The target was a tail assembly chaperone from Sphingomonas: MFKMIQNPEFDATIEGAMPGDEADDFTFKARFVAMSSEERKAFDMATVDGTTAFLRAVFIGFSEVTDAADKPVPYSETSRDWLIQQDWTRGPLLRTYFKAIVGAALGN

The starting design was a 73-residue minibinder: MLSEATREALERALRVIRYANEGDYPDAIDEFVALLDTRSYDEVVELLREAARRMGSSVTERAEKLIDVLENN

Computed backbone of the complex, before any changes:
């Protein structure tokens, strides 16, 4: 059962690197919704499917993403899912989310 | 059996605790989130508890606070 409670939303800059011979650093802006520890523990974070489901729940917006022709890619659940499935964006999404959550919990 | 990947992950977990002992939470968090590249959140927390057990009395209240925060998030 999911309860509709007000979880705070926040923006964060995602930083990563593209794979390849001339790997380039990239950034984009992500919008996240913070979930409680109990909500997080409902996800099987030891599996790709569980981690994907978690990211779908917390990664709710982005900007500053372009396609190969430098055209903006708007947020949609399809484009969000595409980003979650790329290893070079998936890891930075996870790191950035948890860095923000843990930093807030420590009172920083 | 301790693989190379497991040894490297344990070494990073030990660094998390050492940074936390020094009060350097920003660097401790950076090392923690780097472990998430290859491991689940709960696996990383267990790895931190194992690292803490190995360090024994060298683990400070600051490091215990960090681990407690991670367990509850």

The target site combined a largely hydrophobic helical face (L94, F98, I101, V102, A105 and L106), edged by the basic R95 and K99, with a more polar stretch from S36 to A46. Binder helices 2 and 4 lay against the hydrophobic face, while helix 3 and the C-terminus reached target R40. All structures and outcomes here were computed, and none was tested by experiment. Each round modified the best design so far, called the baseline, and all substitutions were in the binder.

## Round 1: L36P/D42E/V69L

In the starting design, L36 rested on target F98, D42 formed a salt bridge with target R40, and V69 touched target A105 and L106. The substitutions were predicted to be strongly unfavorable for binding. The variant could not be placed reliably on the target. Proline may have distorted helix 2, but its effect was not isolated.

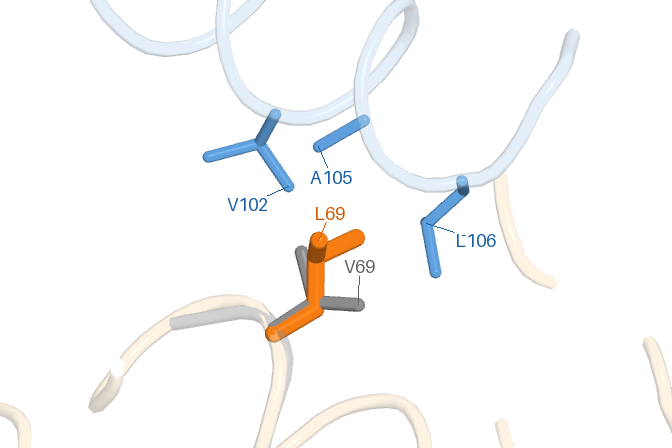
V69L near target V102, A105 and L106, with the variant laid onto the earlier pose, the old side chain gray, the new one orange and target residues blue. Throughout, dashed lines are the polar contacts of just the one model drawn; the text goes by what most predictions agree on, which may be fewer bonds.

## Round 2: P26D/E71D

P26 in helix 2 had no stable target contact, and E71 in helix 4 only grazed target K41. This variant was predicted to bind better and became the baseline. D26 now lay against target K99, while D71 brushed target S37 and R40. An acid near lysine, or the removal of a helical proline, could explain the gain.

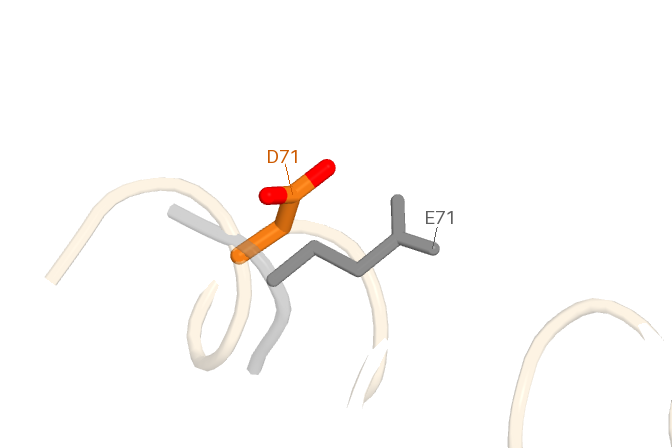
E71D, with no target residue close enough to be drawn.

## Round 3: D26N/K65Y

D26 contacted target K99, and K65 in helix 4 lightly touched target L106. Against the baseline, the pair likely lost on predicted binding and was dropped. No dependable pose emerged, so weaker attraction to target K99 remained only a possible cause.

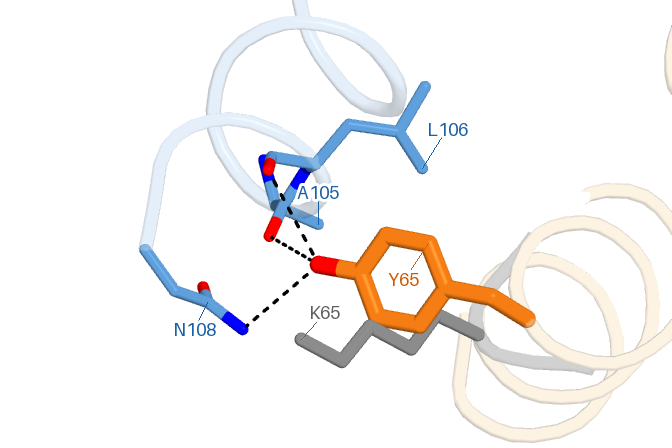
K65Y near target A105, L106 and N108.

## Round 4: I29V/N73S

I29 in helix 2 sat against target F98, K99 and V102. The terminal N73 touched target I101 and made a backbone hydrogen bond with target R40. The substitutions were computed to be favorable for binding and were carried forward.

V29 kept the same partners, and S73 kept the hydrogen bond but left target I101. Binder Y25 also gained contact with target V102, and binder V33 with target F98. The smaller valine may have let helix 2 settle closer.

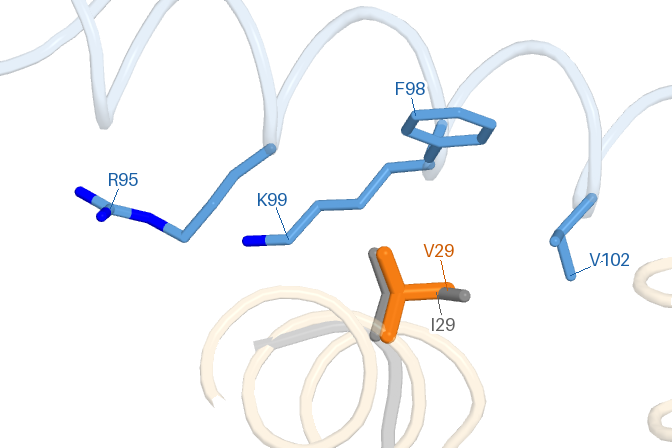
I29V among target R95, F98, K99 and V102.

## Round 5: F32W/D37S

In helix 2, F32 had no consistent target contact and D37 skimmed target A46. The variant was predicted to bind far worse, and the baseline stood. W32 reached target F98, but binder Y41 lost that residue and binder V33 lost target R95. S37 remained peripheral. The bulky indole may have displaced useful packing.

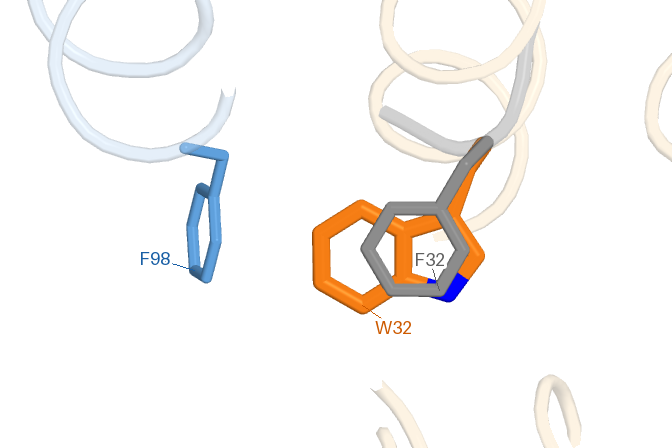
F32W beside target F98.

## Round 6: D37F/Y41D

D37 lay at the edge of the site near target A46, while Y41 in helix 3 leaned on target R40 and F98. In the prediction, this pair lost heavily to the baseline. F37 reached target L94, and target R40 gained a salt bridge with D41 and a backbone hydrogen bond with binder L70. These additions apparently could not replace an aromatic ring against target F98.

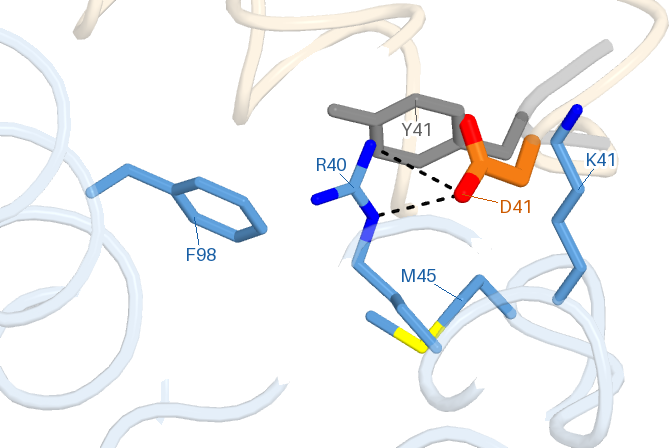
Y41D near target R40, K41, M45 and F98.

## Round 7: F32W/S57P/L66F

Neither F32 nor the loop residue S57 engaged the target steadily, whereas L66 in helix 4 covered target V102 and L106. The set was predicted to be highly unfavorable for binding and was discarded. F66 retained the leucine's partners, W32 only grazed target F98, and binder V33 lost its contact there. P57 stayed off the interface. Tryptophan or proline might have strained the binder, but the contacts singled out no cause.

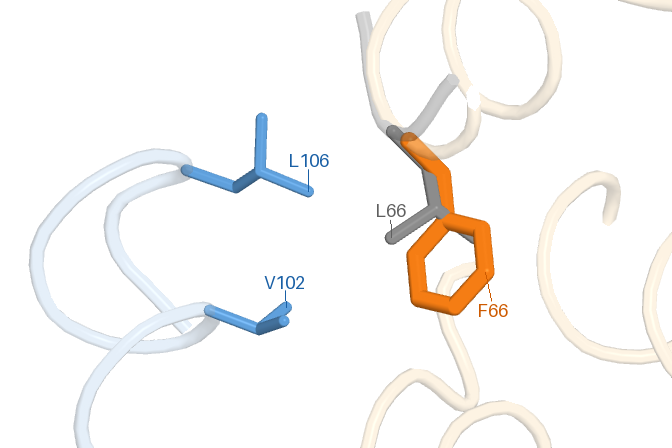
L66F against target V102 and L106.

## Round 8: Y25N/D26E

Y25 in helix 2 spanned target V102 and L106, and D26 met target K99. This variant was expected to bind worse and was not kept. E26 still reached target K99, but N25 held only target V102, and binder V69 also lost target L106. A small polar amide probably covered this hydrophobic patch less well than a ring.

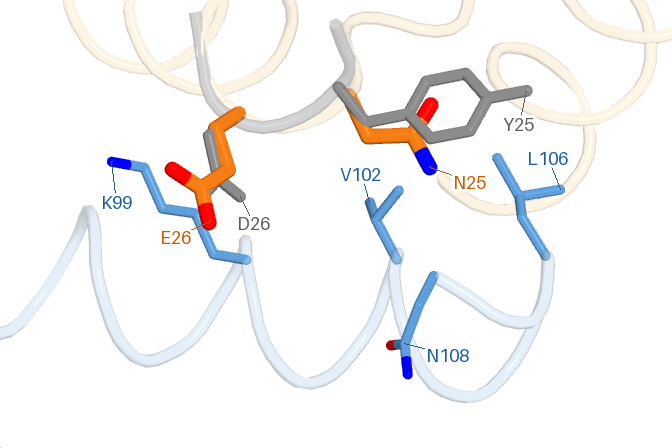
Y25N/D26E near target K99, V102, L106 and N108.

## Round 9: M1G/R39L

M1 made no lasting target contact, and the loop residue R39 brushed target M45 and A46. The pair likely won on predicted binding and became the new baseline. Neither new residue added a contact, and binder V33 lost target F98, so the contacts did not explain the improvement. Removing a positive charge near a basic site may have helped.

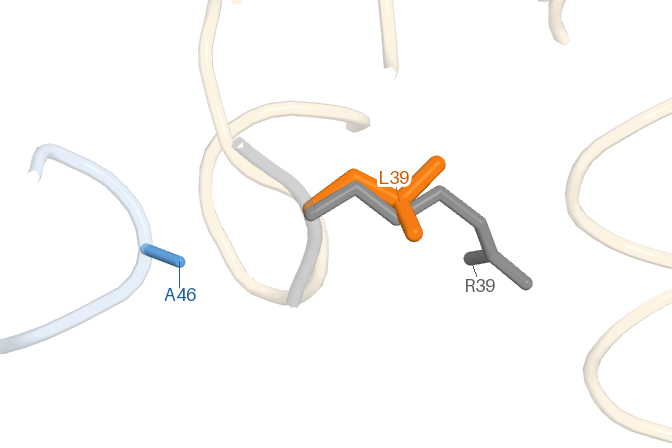
R39L beside target A46.

## Round 10: Y41F/L66Y

Y41 rested on target R40 and F98, and L66 on target V102 and L106. The substitutions were modelled as strongly unfavorable for binding and were rejected. The new rings kept those partners, and binder K65 gained target L106, but binder Y25 lost target V102. Removing a hydroxyl near arginine, or adding one on a nonpolar patch, could each have been costly.

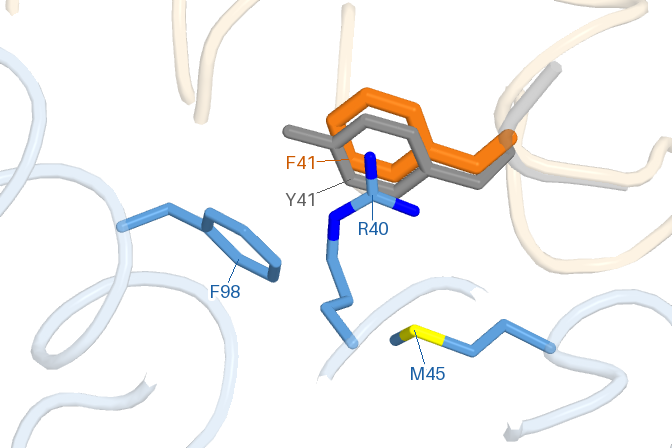
Y41F near target R40, M45 and F98.

## Round 11: Y25F/L39R/Y41F

Y25 covered target V102 and L106, L39 skimmed target M45 and A46, and Y41 met target R40 and F98. The variant was predicted to bind much worse, leaving the baseline unchanged. F25 kept its partners, R39 had no stable contact, and F41 exchanged target R40 for M45. The missing hydroxyl at position 41 was again a suspect, as was the restored positive charge.

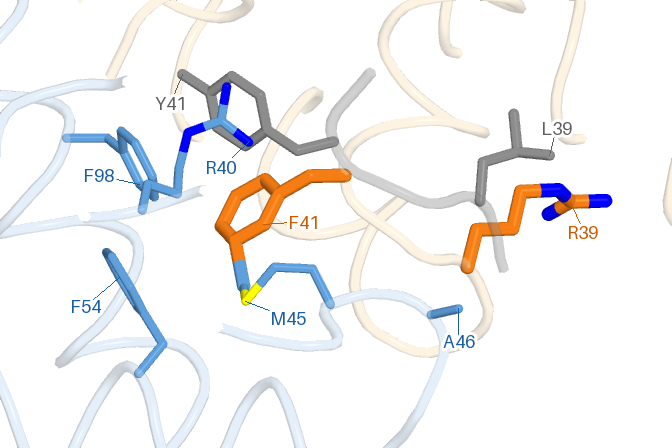
L39R/Y41F near target R40, M45, A46, F54 and F98.

## Round 12: L36N/S73D

L36 lightly touched target M45 and A46, and S73 made a backbone hydrogen bond with target R40. Against the baseline, the pair lost by a wide computed margin. N36 settled on target M45, while D73 gave up the bond and merely grazed target K41.

Target R40 bonded instead to the backbone of binder V69 and L70 and parted from binder Y41. Binder D30 lost its packing on target R95, and binder K65 replaced V69 on target L106. The interface seemed to have shifted into a poorer arrangement.

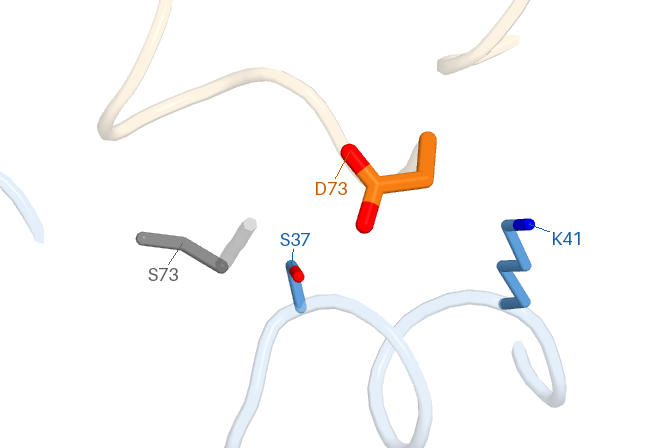
S73D near target S37 and K41, with the old binder laid onto the new pose.

## Round 13: D26M/L36Q

D26 lay against target K99, and L36 had only glancing contact with target M45 and A46. The substitutions were predicted to be very unfavorable for binding and were dropped. M26 still touched target K99 and Q36 engaged target M45, but binder Y25 lost target V102. Losing the acid beside lysine and making position 36 polar were both plausible costs.

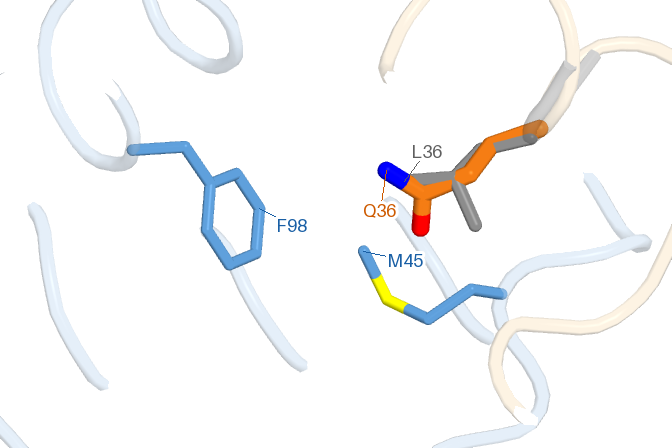
L36Q near target M45 and F98.

## Round 14: D37S/S40K/L66F

D37 grazed target A46, the loop residue S40 grazed target D44 and A46, and L66 sat on target V102 and L106. This variant was predicted to bind better and replaced the baseline.

F66 kept the same partners, while S37 and K40 stayed peripheral, the lysine near target D44. Binder L36 gained packing on target F98 and a backbone-to-backbone hydrogen bond with target A46. Binder Y41 gained a hydrogen bond with target R40, although binder D30 lost packing on target R95. The region around the loop may have seated better. D37S and L66F had each appeared in a losing variant with F32W, showing why a group's result cannot be assigned to every member.

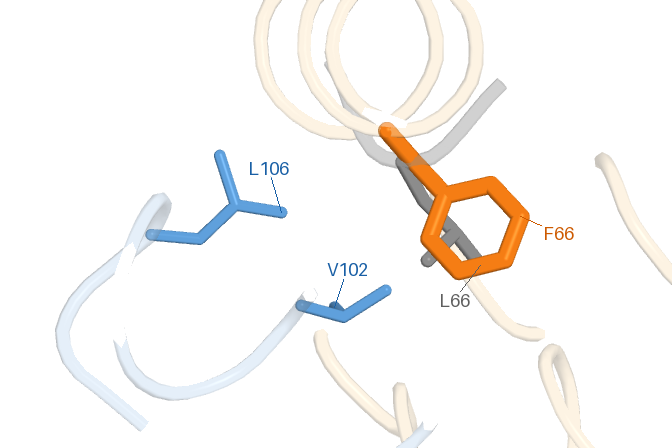
L66F beside target V102 and L106.

## Round 15: Y41E/F66Y

Y41 hydrogen-bonded to target R40 and lay against R40, K41 and F98, while F66 covered target V102 and L106. The pair fell far behind the baseline in predicted binding. E41 made only a salt bridge with target R40, and Y66 lost target L106. Binder Y25, L36 and D42 also lost packing on target V102, M45 and K41, respectively. As in round 6, a charge pair seemed a poor exchange for the ring.

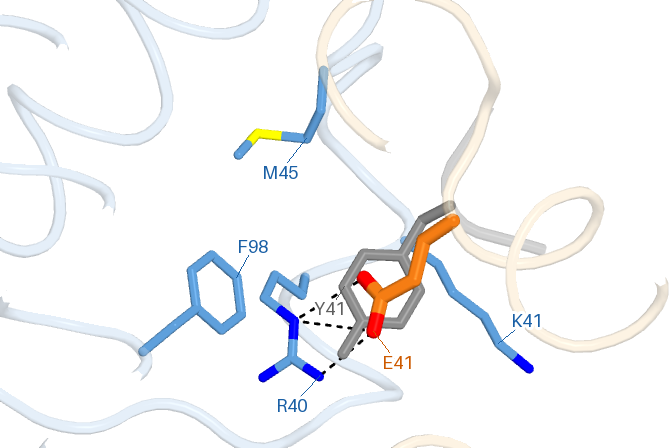
Y41E near target R40, K41, M45 and F98.

## Round 16: V29A/L70F

V29 sat among target F98, K99 and V102, and L70 in helix 4 skimmed target S37, R40, F98 and V102. The substitutions were computed to be strongly unfavorable for binding and were not retained. A29 held only target K99, while F70 took up target F98 and V102. Binder Y41 lost target F98, binder V69 lost target V102, and binder D30 lost its salt bridge with target R95. Alanine was perhaps too small, and phenylalanine may have crowded its neighbors.

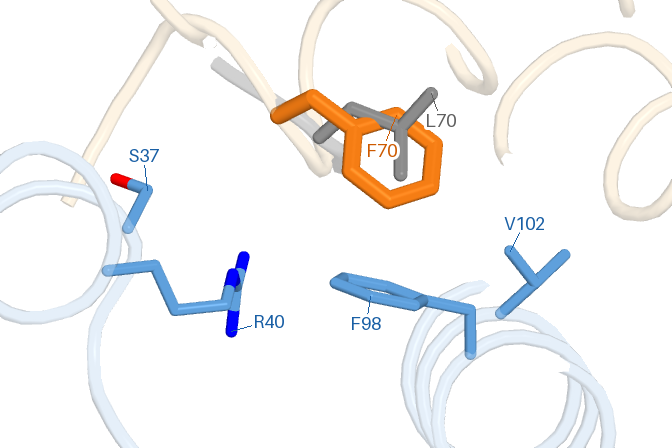
L70F near target S37, R40, F98 and V102.

## Round 17: Y25M/D26G/Y41F

Y25 touched target V102, L106 and N108, and D26 touched target K99. Y41 contacted target K41 and F98 and hydrogen-bonded to target R40. The variant was predicted to bind far worse, and the baseline held. Without a reliable pose, contacts offered no explanation, although glycine could have loosened helix 2 and F41 lacked the hydrogen-bonding hydroxyl.

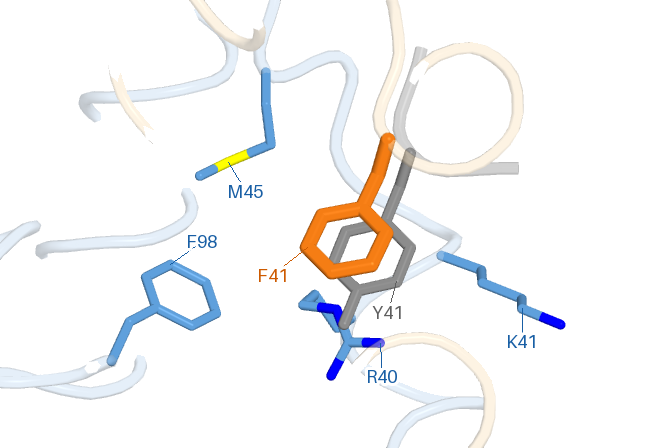
Y41F near target R40, K41, M45 and F98.

## The resulting design

The best design came from round 14 and carried M1G/P26D/I29V/D37S/R39L/S40K/L66F/E71D/N73S. Its interface was modelled with confidence, and it was predicted to bind far better than the start.

Its sequence was: GLSEATREALERALRVIRYANEGDYDDAVDEFVALLSTLKYDEVVELLREAARRMGSSVTERAEKFIDVLDNS

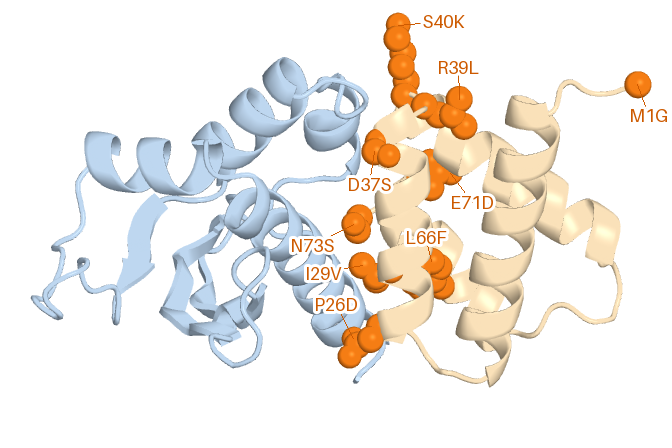
The whole final complex, with the target pale blue, the binder pale orange and side chains that differ from the start as orange spheres.

The predictions favored closely fitted hydrophobic cover of target F98, V102 and L106: tyrosine at binder position 25, valine at 29, leucine at 36 and a nonpolar leucine or phenylalanine at 66, supported by F32 and V69. They also favored tyrosine at 41, which joined packing on target F98 to a hydrogen bond with target R40. Every variant that replaced it lost heavily, although none changed it alone.

Around this core, the predictions favored acids facing the target's basic residues, with binder D26 near target K99, D30 paired with target R95 and K99, and D42 and D71 paired with target K41. A neutral polar side chain at 73 suited the hydrogen bonding to target S37 and R40. They disfavored combinations containing bulkier residues at 32 or 70, alanine at 29, proline or an amide at 36, tyrosine at 66, or replacements for Y25 and D26. New contacts were generally a poor trade when they came at the expense of the hydrophobic core of the interface.